# An antibody against acylphosphatase, edit by edit

An arginine on one of the target's helices is the landmark of this site, offering an antibody both a positive charge to pair with and a long side chain to lie against. The target is acylphosphatase from Rubellimicrobium rubrum, and the binder is an antibody Fv. Every structure here is predicted, and every verdict on binding is computed from those structures, not measured.

Target sequence: MQGCPVQNDIANLDPSETRARFFISGKVDSQKFPGWIEHYAGRLGLQGRVSAVRPGEVEVIVSGPPDLLDALEIGCSLGPIEVLVDHVRRESLPG

Starting design: VH: QVQLQQSGPELVKPGVSVKISCKASGYTFRFFDMYWVKQRPGQGLEWIGWILPAISYAKYNEKFKGKATLTADTSSSTASMQLSSLTSEDSAVYFCARDFHDPFAYWGQGTSVTVSS VL: DIVLTQSPASLAVSLGQRATISCRASESVDKGGLIFMNWYQQKPGQPPKLLIYRASNLASGIPARFSGSGSRTDFTLTINPVEADDVATYYCQQSVKIPDTFGSGTKLEIK

A model of the two together, with the target as the first chain:
Amino acid sequence: MQGCPVQNDIANLDPSETRARFFISGKVDSQKFPGWIEHYAGRLGLQGRVSAVRPGEVEVIVSGPPDLLDALEIGCSLGPIEVLVDHVRRESLPG
Amino acid sequence: QVQLQQSGPELVKPGVSVKISCKASGYTFRFFDMYWVKQRPGQGLEWIGWILPAISYAKYNEKFKGKATLTADTSSSTASMQLSSLTSEDSAVYFCARDFHDPFAYWGQGTSVTVSS
Amino acid sequence: DIVLTQSPASLAVSLGQRATISCRASESVDKGGLIFMNWYQQKPGQPPKLLIYRASNLASGIPARFSGSGSRTDFTLTINPVEADDVATYYCQQSVKIPDTFGSGTKLEIK
């Protein structure tokens, strides 16, 4: 696993990375949603992947600076036009 | 009814700085990325960067690092861009734009900056 | 940076006819099952206006005579039929890779 930081536009960046799992629930069954999540995570410079897709729920594993994980959570709470997100739960992962 | 109201035109001399504001209404300002775009007269569009107001995280096109500084004030729902060390190359119309569904769906009216010797 | 090459640079079309505008990307703009190519209309003195997002989706409030198609590197905006209100410059834009980039524009006129 490469630990190279990807958020190079922050003047005083805390370099520590954390890992988290997001559980995104609601009317989120659109086949466009997983790719949208991974695209938005990439624009934030995060290392994130959709790890599971179930009826009414998408699971994401992501690592990066804590403030960028907060940004991804905000994005996932809103989602693209194709979904209606009810709730995002974050679970911290070892690392 | 999303509206992005930009500050008025600027006529400035080379070497100074200017700050362009973009006041947002009709949506929850802190949750949406704000993009900035440059358009020189009779030319195309260049992406400058974006800011997420909730955490004041900004990301820049490398071409504009050192030229543009993006800030946001969530209490006034205002995003701002400062352009430093102005030259004639900075003469352009500058737009703010809100995007969340990937494309730039809502645009400010534009702010003309003219740098004259 | 991904370069977007639009053709033609200008186009004159009779009212009621079809206009076709091309955009070619220097790299694929497909990622994760999505296509990150958008189209904008801009009239003089106005900001750009979103027409098509993710290659083929019609933006809210845009007439169905606008359509988009393509994938990977080759994209087309079609206006059919062309109306007087369509006199404008049209830009493609990719958002797959930072920095986002725009095509150089295609000016549409009525002949």

Numbering runs sequentially along each chain, and antibody residues are labelled heavy or light. The arginine is target R43. In the starting model it forms a salt bridge with light D100, rests against light I98 and hydrogen-bonds to the backbone of light S95. The light chain also meets target K32, W36, H39 and E82, while the heavy chain covers target L44, L68, I74 and L78. Each variant is built on the running best, initially the starting design, and compared with it.

## CDR-H2 and the light chain around target W36

The first variant combines heavy I55F, heavy K59F and light L34R, and computed binding falls sharply. Both CDR-H2 positions had only grazed the target. Heavy F55 now lies against target D70, A71 and I74, and heavy F59 against target G3, P5 and L44. In CDR-L1, the arginine keeps the leucine's contact with target W36 and pairs with target E82, but gives up target K32 and G35. The added contacts do not explain the decline, and no single edit can be blamed.

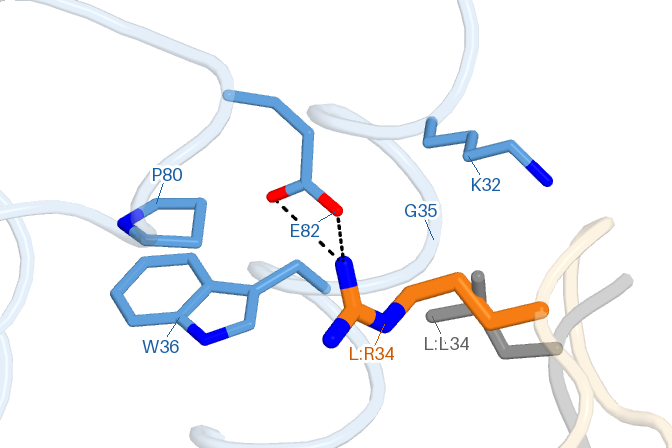
Light L34R beside target K32, G35, W36 and E82, with the old side chain gray, the new one orange and target residues blue. The close-ups each come from a single predicted structure, whose polar contacts are dashed; the discussion ignores those that don't recur across predictions.

Light F36W with light Y53F is predicted to strengthen binding. In CDR-L1, the phenylalanine had touched target H39, and the larger tryptophan spans both target H39 and W36. Framework position 53 loses its hydroxyl and goes from skimming target I81 to resting against it. Better nonpolar packing at either place could be responsible. Both edits are carried forward in the new running best.

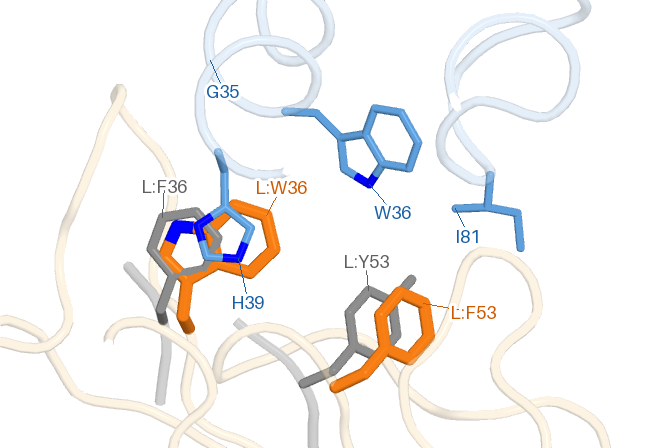
Light F36W and Y53F with target G35, W36, H39 and I81.

## CDR-H3, CDR-L2 and the target loop from G79 to E82

With heavy Y57L, heavy H101W and light R54N, the design ranks far worse. Heavy L57 in CDR-H2 still touches target L68. In CDR-H3, the histidine had hydrogen-bonded to the backbone of target G79 and lain against target P80 and I81. The tryptophan loses that bond and touches target W36, G75, G79 and P80. Light R54 in CDR-L2 had paired with target E82, close to the like charge of target K32, but asparagine makes no lasting contact. The whole pose shifts.

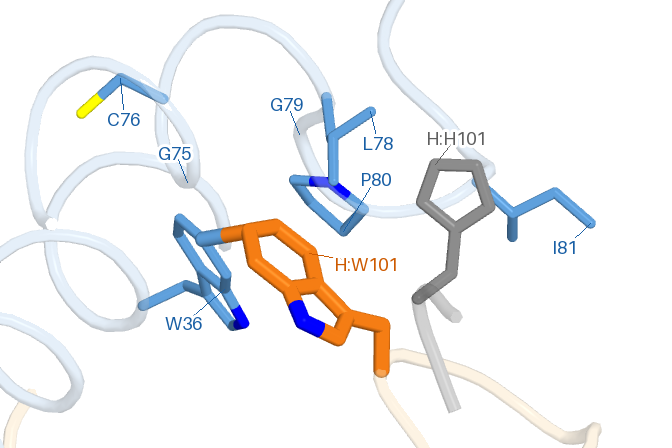
Heavy H101W with target W36, G75, G79, P80 and I81.

Pairing heavy Y57L with heavy H101N leaves computed binding about level, so the running best stands. The leucine again contacts target L68, while the asparagine only brushes target G79 and P80. The histidine's hydrogen bond seems dispensable here. The previous decline therefore more likely comes from the bulky tryptophan, the loss of light R54, or both.

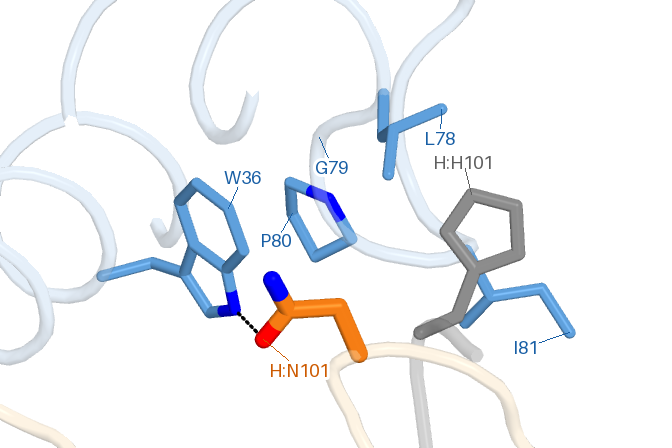
Heavy H101N with target G79, P80 and I81.

Light F53Y with light R54K is expected to be a much weaker binder. The restored tyrosine lets go of most of its contact with target I81, although the lysine still forms a salt bridge with target E82. Either the packing at 53 matters, or lysine is a poor substitute for arginine's broad, hydrogen-bonding tip, or both.

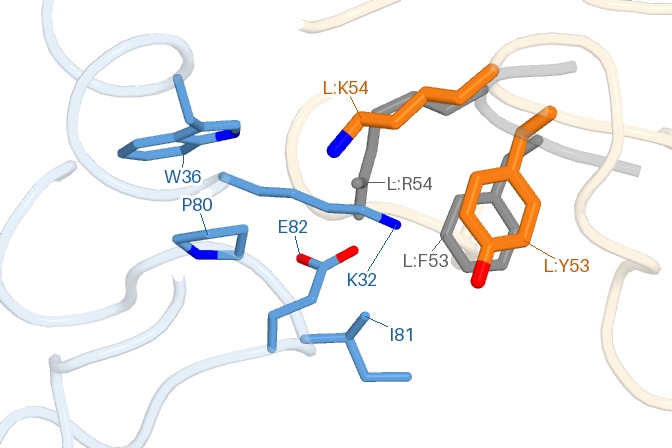
Light R54K and F53Y with target K32, I81 and E82.

## CDR-L1, CDR-L3 and the helix bearing target R43

Light L34F together with light D100R ranks far worse. The model cannot place this variant reliably, so its contacts are unknown. In the running best, light L34 lies against target K32 and W36, and light D100 in CDR-L3 pairs with target R43. Reversing that charge would set arginine against arginine, a plausible cause, though the larger ring at 34 may contribute.

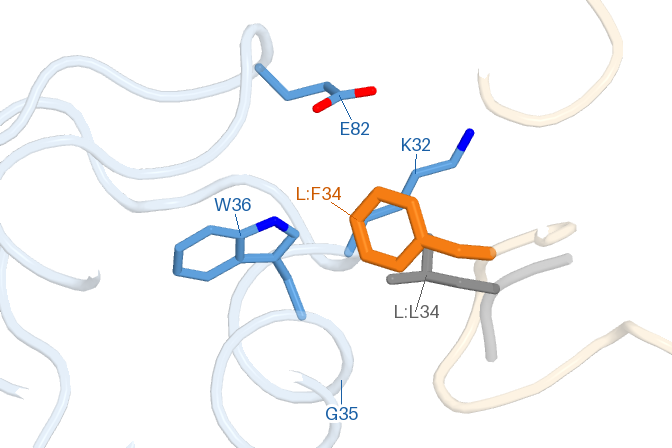
Light L34F with target K32, G35 and W36.

Computed binding goes down with heavy W50F and light R54H. The CDR-H2 tryptophan had covered target L44, whereas the smaller phenylalanine only grazes target R43. The histidine, shorter than arginine and usually neutral, scarcely reaches target E82. A hydrophobic contact and a salt bridge disappear together, and either could account for the result.

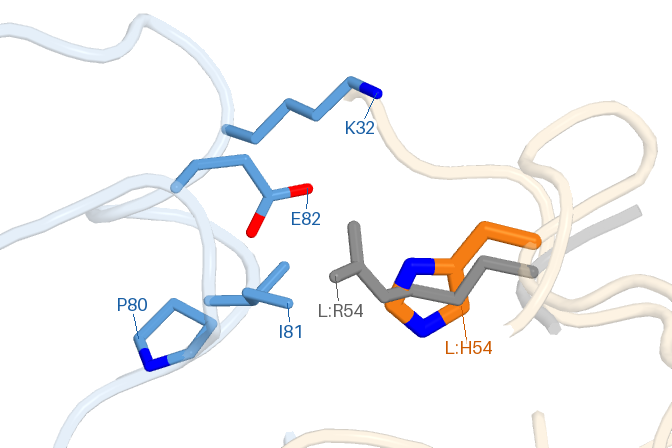
Light R54H with target K32, I81 and E82.

Light G32L plus light L34Q, both in CDR-L1, is predicted to weaken binding. Where glycine had hardly met target G35, leucine lies against target G35, E38 and H39. The glutamine stays on target K32 and hydrogen-bonds to its backbone, but leaves target W36. Heavy H101 also loses its bond to target G79. The new contacts may not make up for taking a nonpolar side chain off the target's tryptophan.

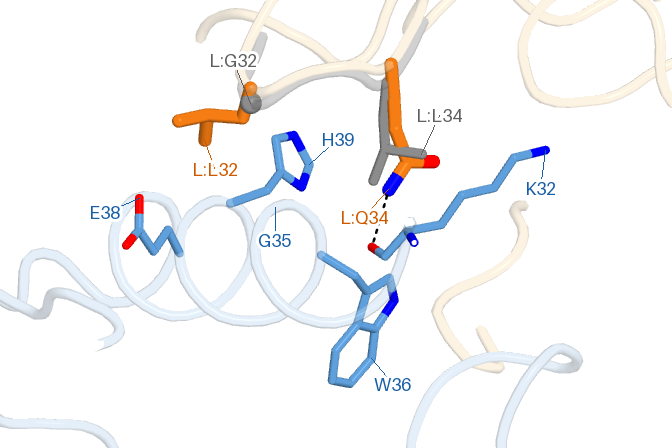
Light L34Q and G32L with target K32, G35, W36, E38 and H39.

The variant with heavy F32S and light D100N is expected to be a far weaker binder. Shrinking the CDR-H1 phenylalanine to serine removes its contact with target L78, and neutralizing the aspartate removes its salt bridge with target R43. That arginine pairs with heavy D33 and D99 instead, while the hydrogen bonds from heavy D33 to target Y40 and from light S95 to target R43 vanish. The replacement salt bridges apparently do not compensate.

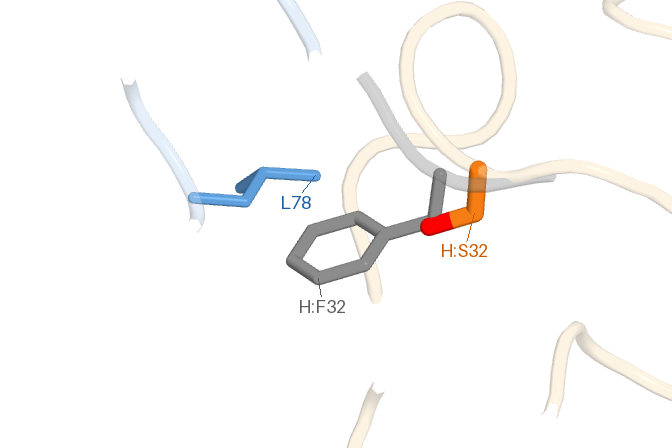
Heavy F32S with target L78.

## The light chain between target K32 and E82

Light L34F and light R54G together send computed binding steeply down. The phenylalanine touches target K32 but not target W36, so a bigger side chain does not guarantee more coverage. Glycine has nothing to offer target E82 in place of the salt bridge. The pose moves, and light F53 comes off target I81.

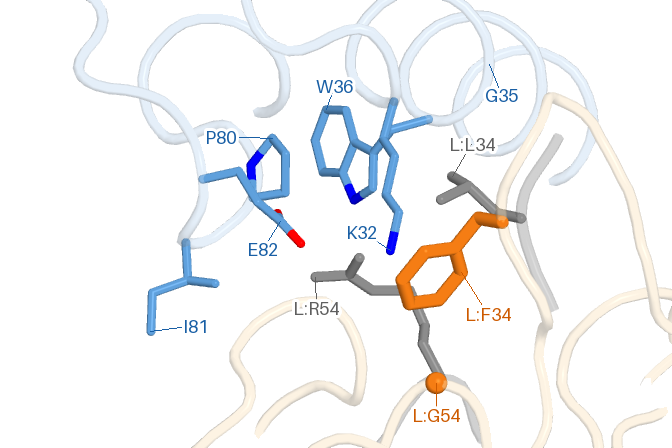
Light L34F and R54G with target K32, W36, I81 and E82.

Light W36Q with light R54K also ranks far worse. No trustworthy pose emerges, so only the old contacts can guide interpretation. Glutamine replaces the aromatic surface that lay on target W36 and H39, and lysine replaces the arginine paired with target E82. Both lysine variants have fared badly, but each carries a second edit.

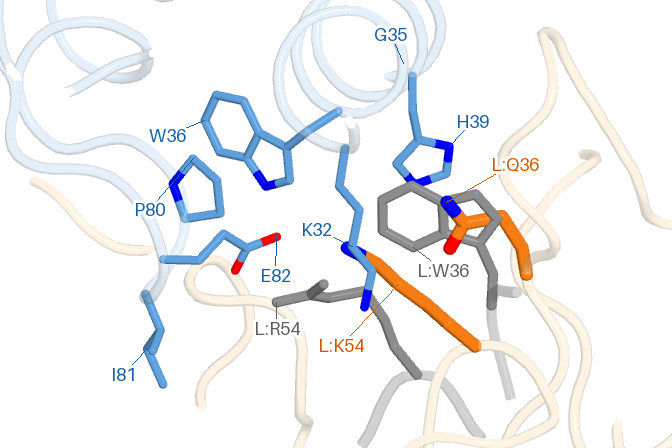
Light R54K and W36Q with target K32, W36, H39 and E82.

## The heavy loops and their light chain neighbors

Heavy F32Y, heavy H101G and light I98L make little difference to computed binding, and none is kept. The tyrosine rests on target L78 as phenylalanine did, and the CDR-L3 leucine preserves the isoleucine's contact with target R43. Glycine gives up the histidine's contacts with target G79, P80 and I81 and only skims target W36. Again the histidine looks optional, unless the other edits mask its loss.

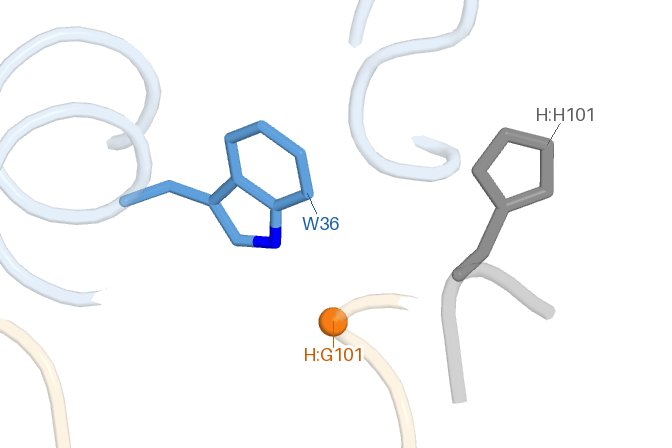
Heavy H101G with target W36, the old binder laid onto the new pose.

Heavy Y57T with light R54G is predicted to weaken binding greatly. The tyrosine had lain against target L68, but the short threonine hardly reaches target D67 or L68. The glycine again forfeits the salt bridge with target E82, and light F53 again leaves target I81. Those losses recur in both light R54G variants, which points toward that edit without clearing the threonine.

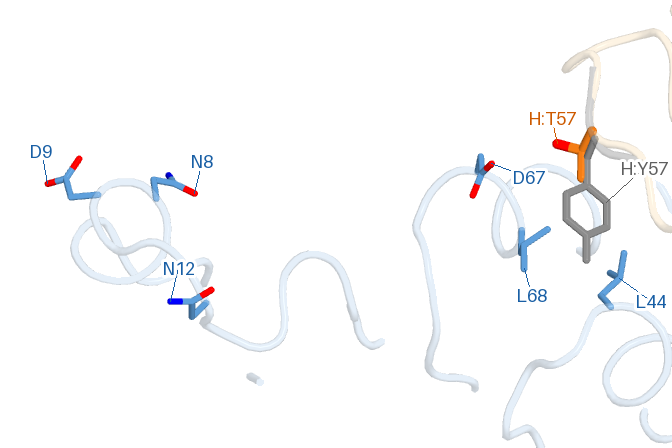
Heavy Y57T with target L44, D67 and L68.

Heavy F32L with heavy K59R ranks about the same, and the running best stays. The leucine keeps only a faint contact with target L78. At 59, lysine had lain against target D9, while arginine hydrogen-bonds to the backbone of target R43. The changes may offset each other, or both may be minor. Close packing on target L78 from position 32 does not appear essential.

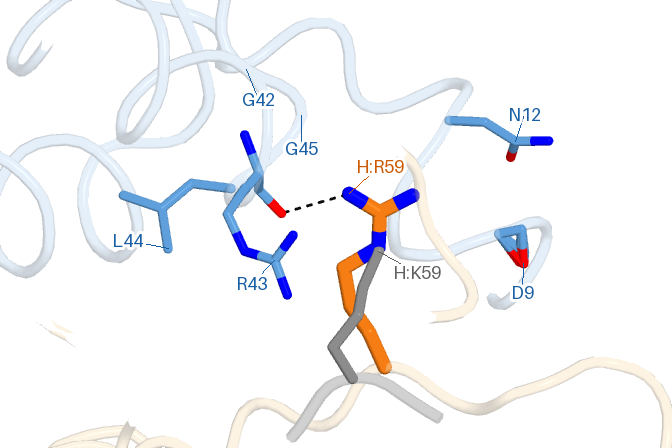
Heavy K59R with target D9, R43 and L44.

Light L34Q with light V96T is expected to be a weaker binder. In CDR-L3, threonine just brushes target H39, as valine did. The glutamine repeats its earlier behavior, bonding to the backbone of target K32 and leaving target W36. Two declines with different partner edits suggest that leucine suits position 34 better.

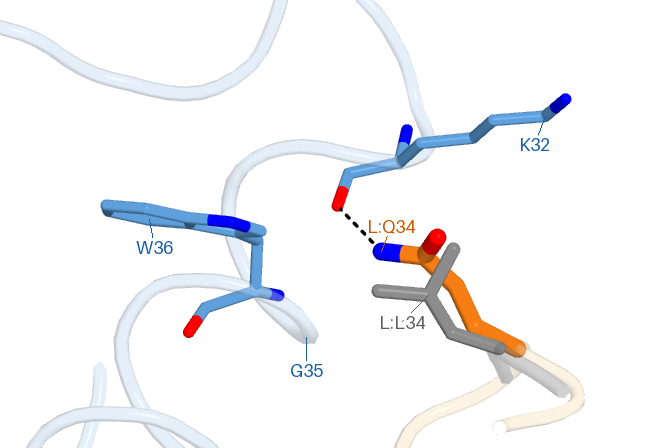
Light L34Q with target K32, G35 and W36.

Computed binding goes up with heavy F32Y, heavy D102E and light V96S. The tyrosine maintains the contact with target L78, and the serine remains on the fringe of target H39. In CDR-H3, the aspartate had no stable contact, but glutamate, one carbon longer, lies against target I81. Heavy H101 also gains a hydrogen bond to the backbone of target L78. Closer contact between this loop and the target is a reasonable explanation, though no edit is isolated. All three enter the running best.

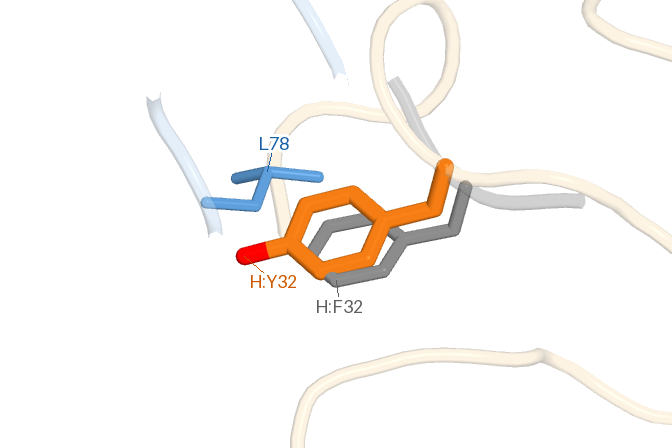
Heavy F32Y with target L78.

Heavy F31D with heavy I55V ranks far worse. The model settles on no reliable pose. Previously, heavy F31 in CDR-H1 rested on target I74, and heavy I55 on target D67. Aspartate would put a charge at a hydrophobic contact, near the acidic target D70, which seems more disruptive than shortening isoleucine to valine. That remains an inference.

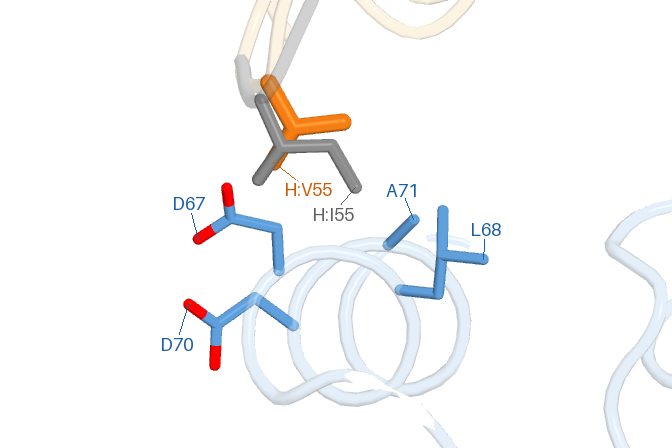
Heavy I55V with target D67, L68, D70 and A71.

## The whole interface

The best design overall carries light F36W, Y53F and V96S with heavy F32Y and D102E. It ranks far better than the start, and its interface is predicted with confidence.

Final design: VH: QVQLQQSGPELVKPGVSVKISCKASGYTFRFYDMYWVKQRPGQGLEWIGWILPAISYAKYNEKFKGKATLTADTSSSTASMQLSSLTSEDSAVYFCARDFHEPFAYWGQGTSVTVSS VL: DIVLTQSPASLAVSLGQRATISCRASESVDKGGLIWMNWYQQKPGQPPKLLIFRASNLASGIPARFSGSGSRTDFTLTINPVEADDVATYYCQQSSKIPDTFGSGTKLEIK

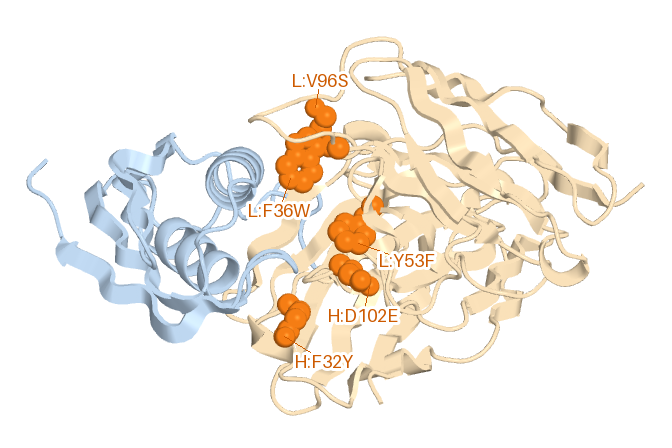
The final complex, with the target pale blue, the binder pale orange and side chains that differ from the start as orange spheres.

Because edits always came in groups, the lessons for individual positions are provisional. The predictions favor an aspartate at light 100 facing target R43 and an arginine at light 54 facing target E82. Every variant replacing either ranks worse, even when lysine preserves the charge at 54.

Around these pairs, they favor nonpolar coverage: light L34 and light W36 on target W36, with the latter also on target H39, and light F53 on target I81. On the heavy side, they favor keeping F31 on target I74, W50 on target L44 and I55 by target D67. Tyrosine at heavy 32 on target L78 and glutamate at heavy 102 on target I81 belong to the best combination. There appears to be room for leucine at heavy 57, arginine at heavy 59 and smaller residues at heavy 101.

The predictions argue against a positive charge opposite target R43, an acid opposite target I74, and polar or bulkier replacements for light L34. Nor do they reward extra contacts reliably, since several variants add new ones while disturbing established ones and rank worse.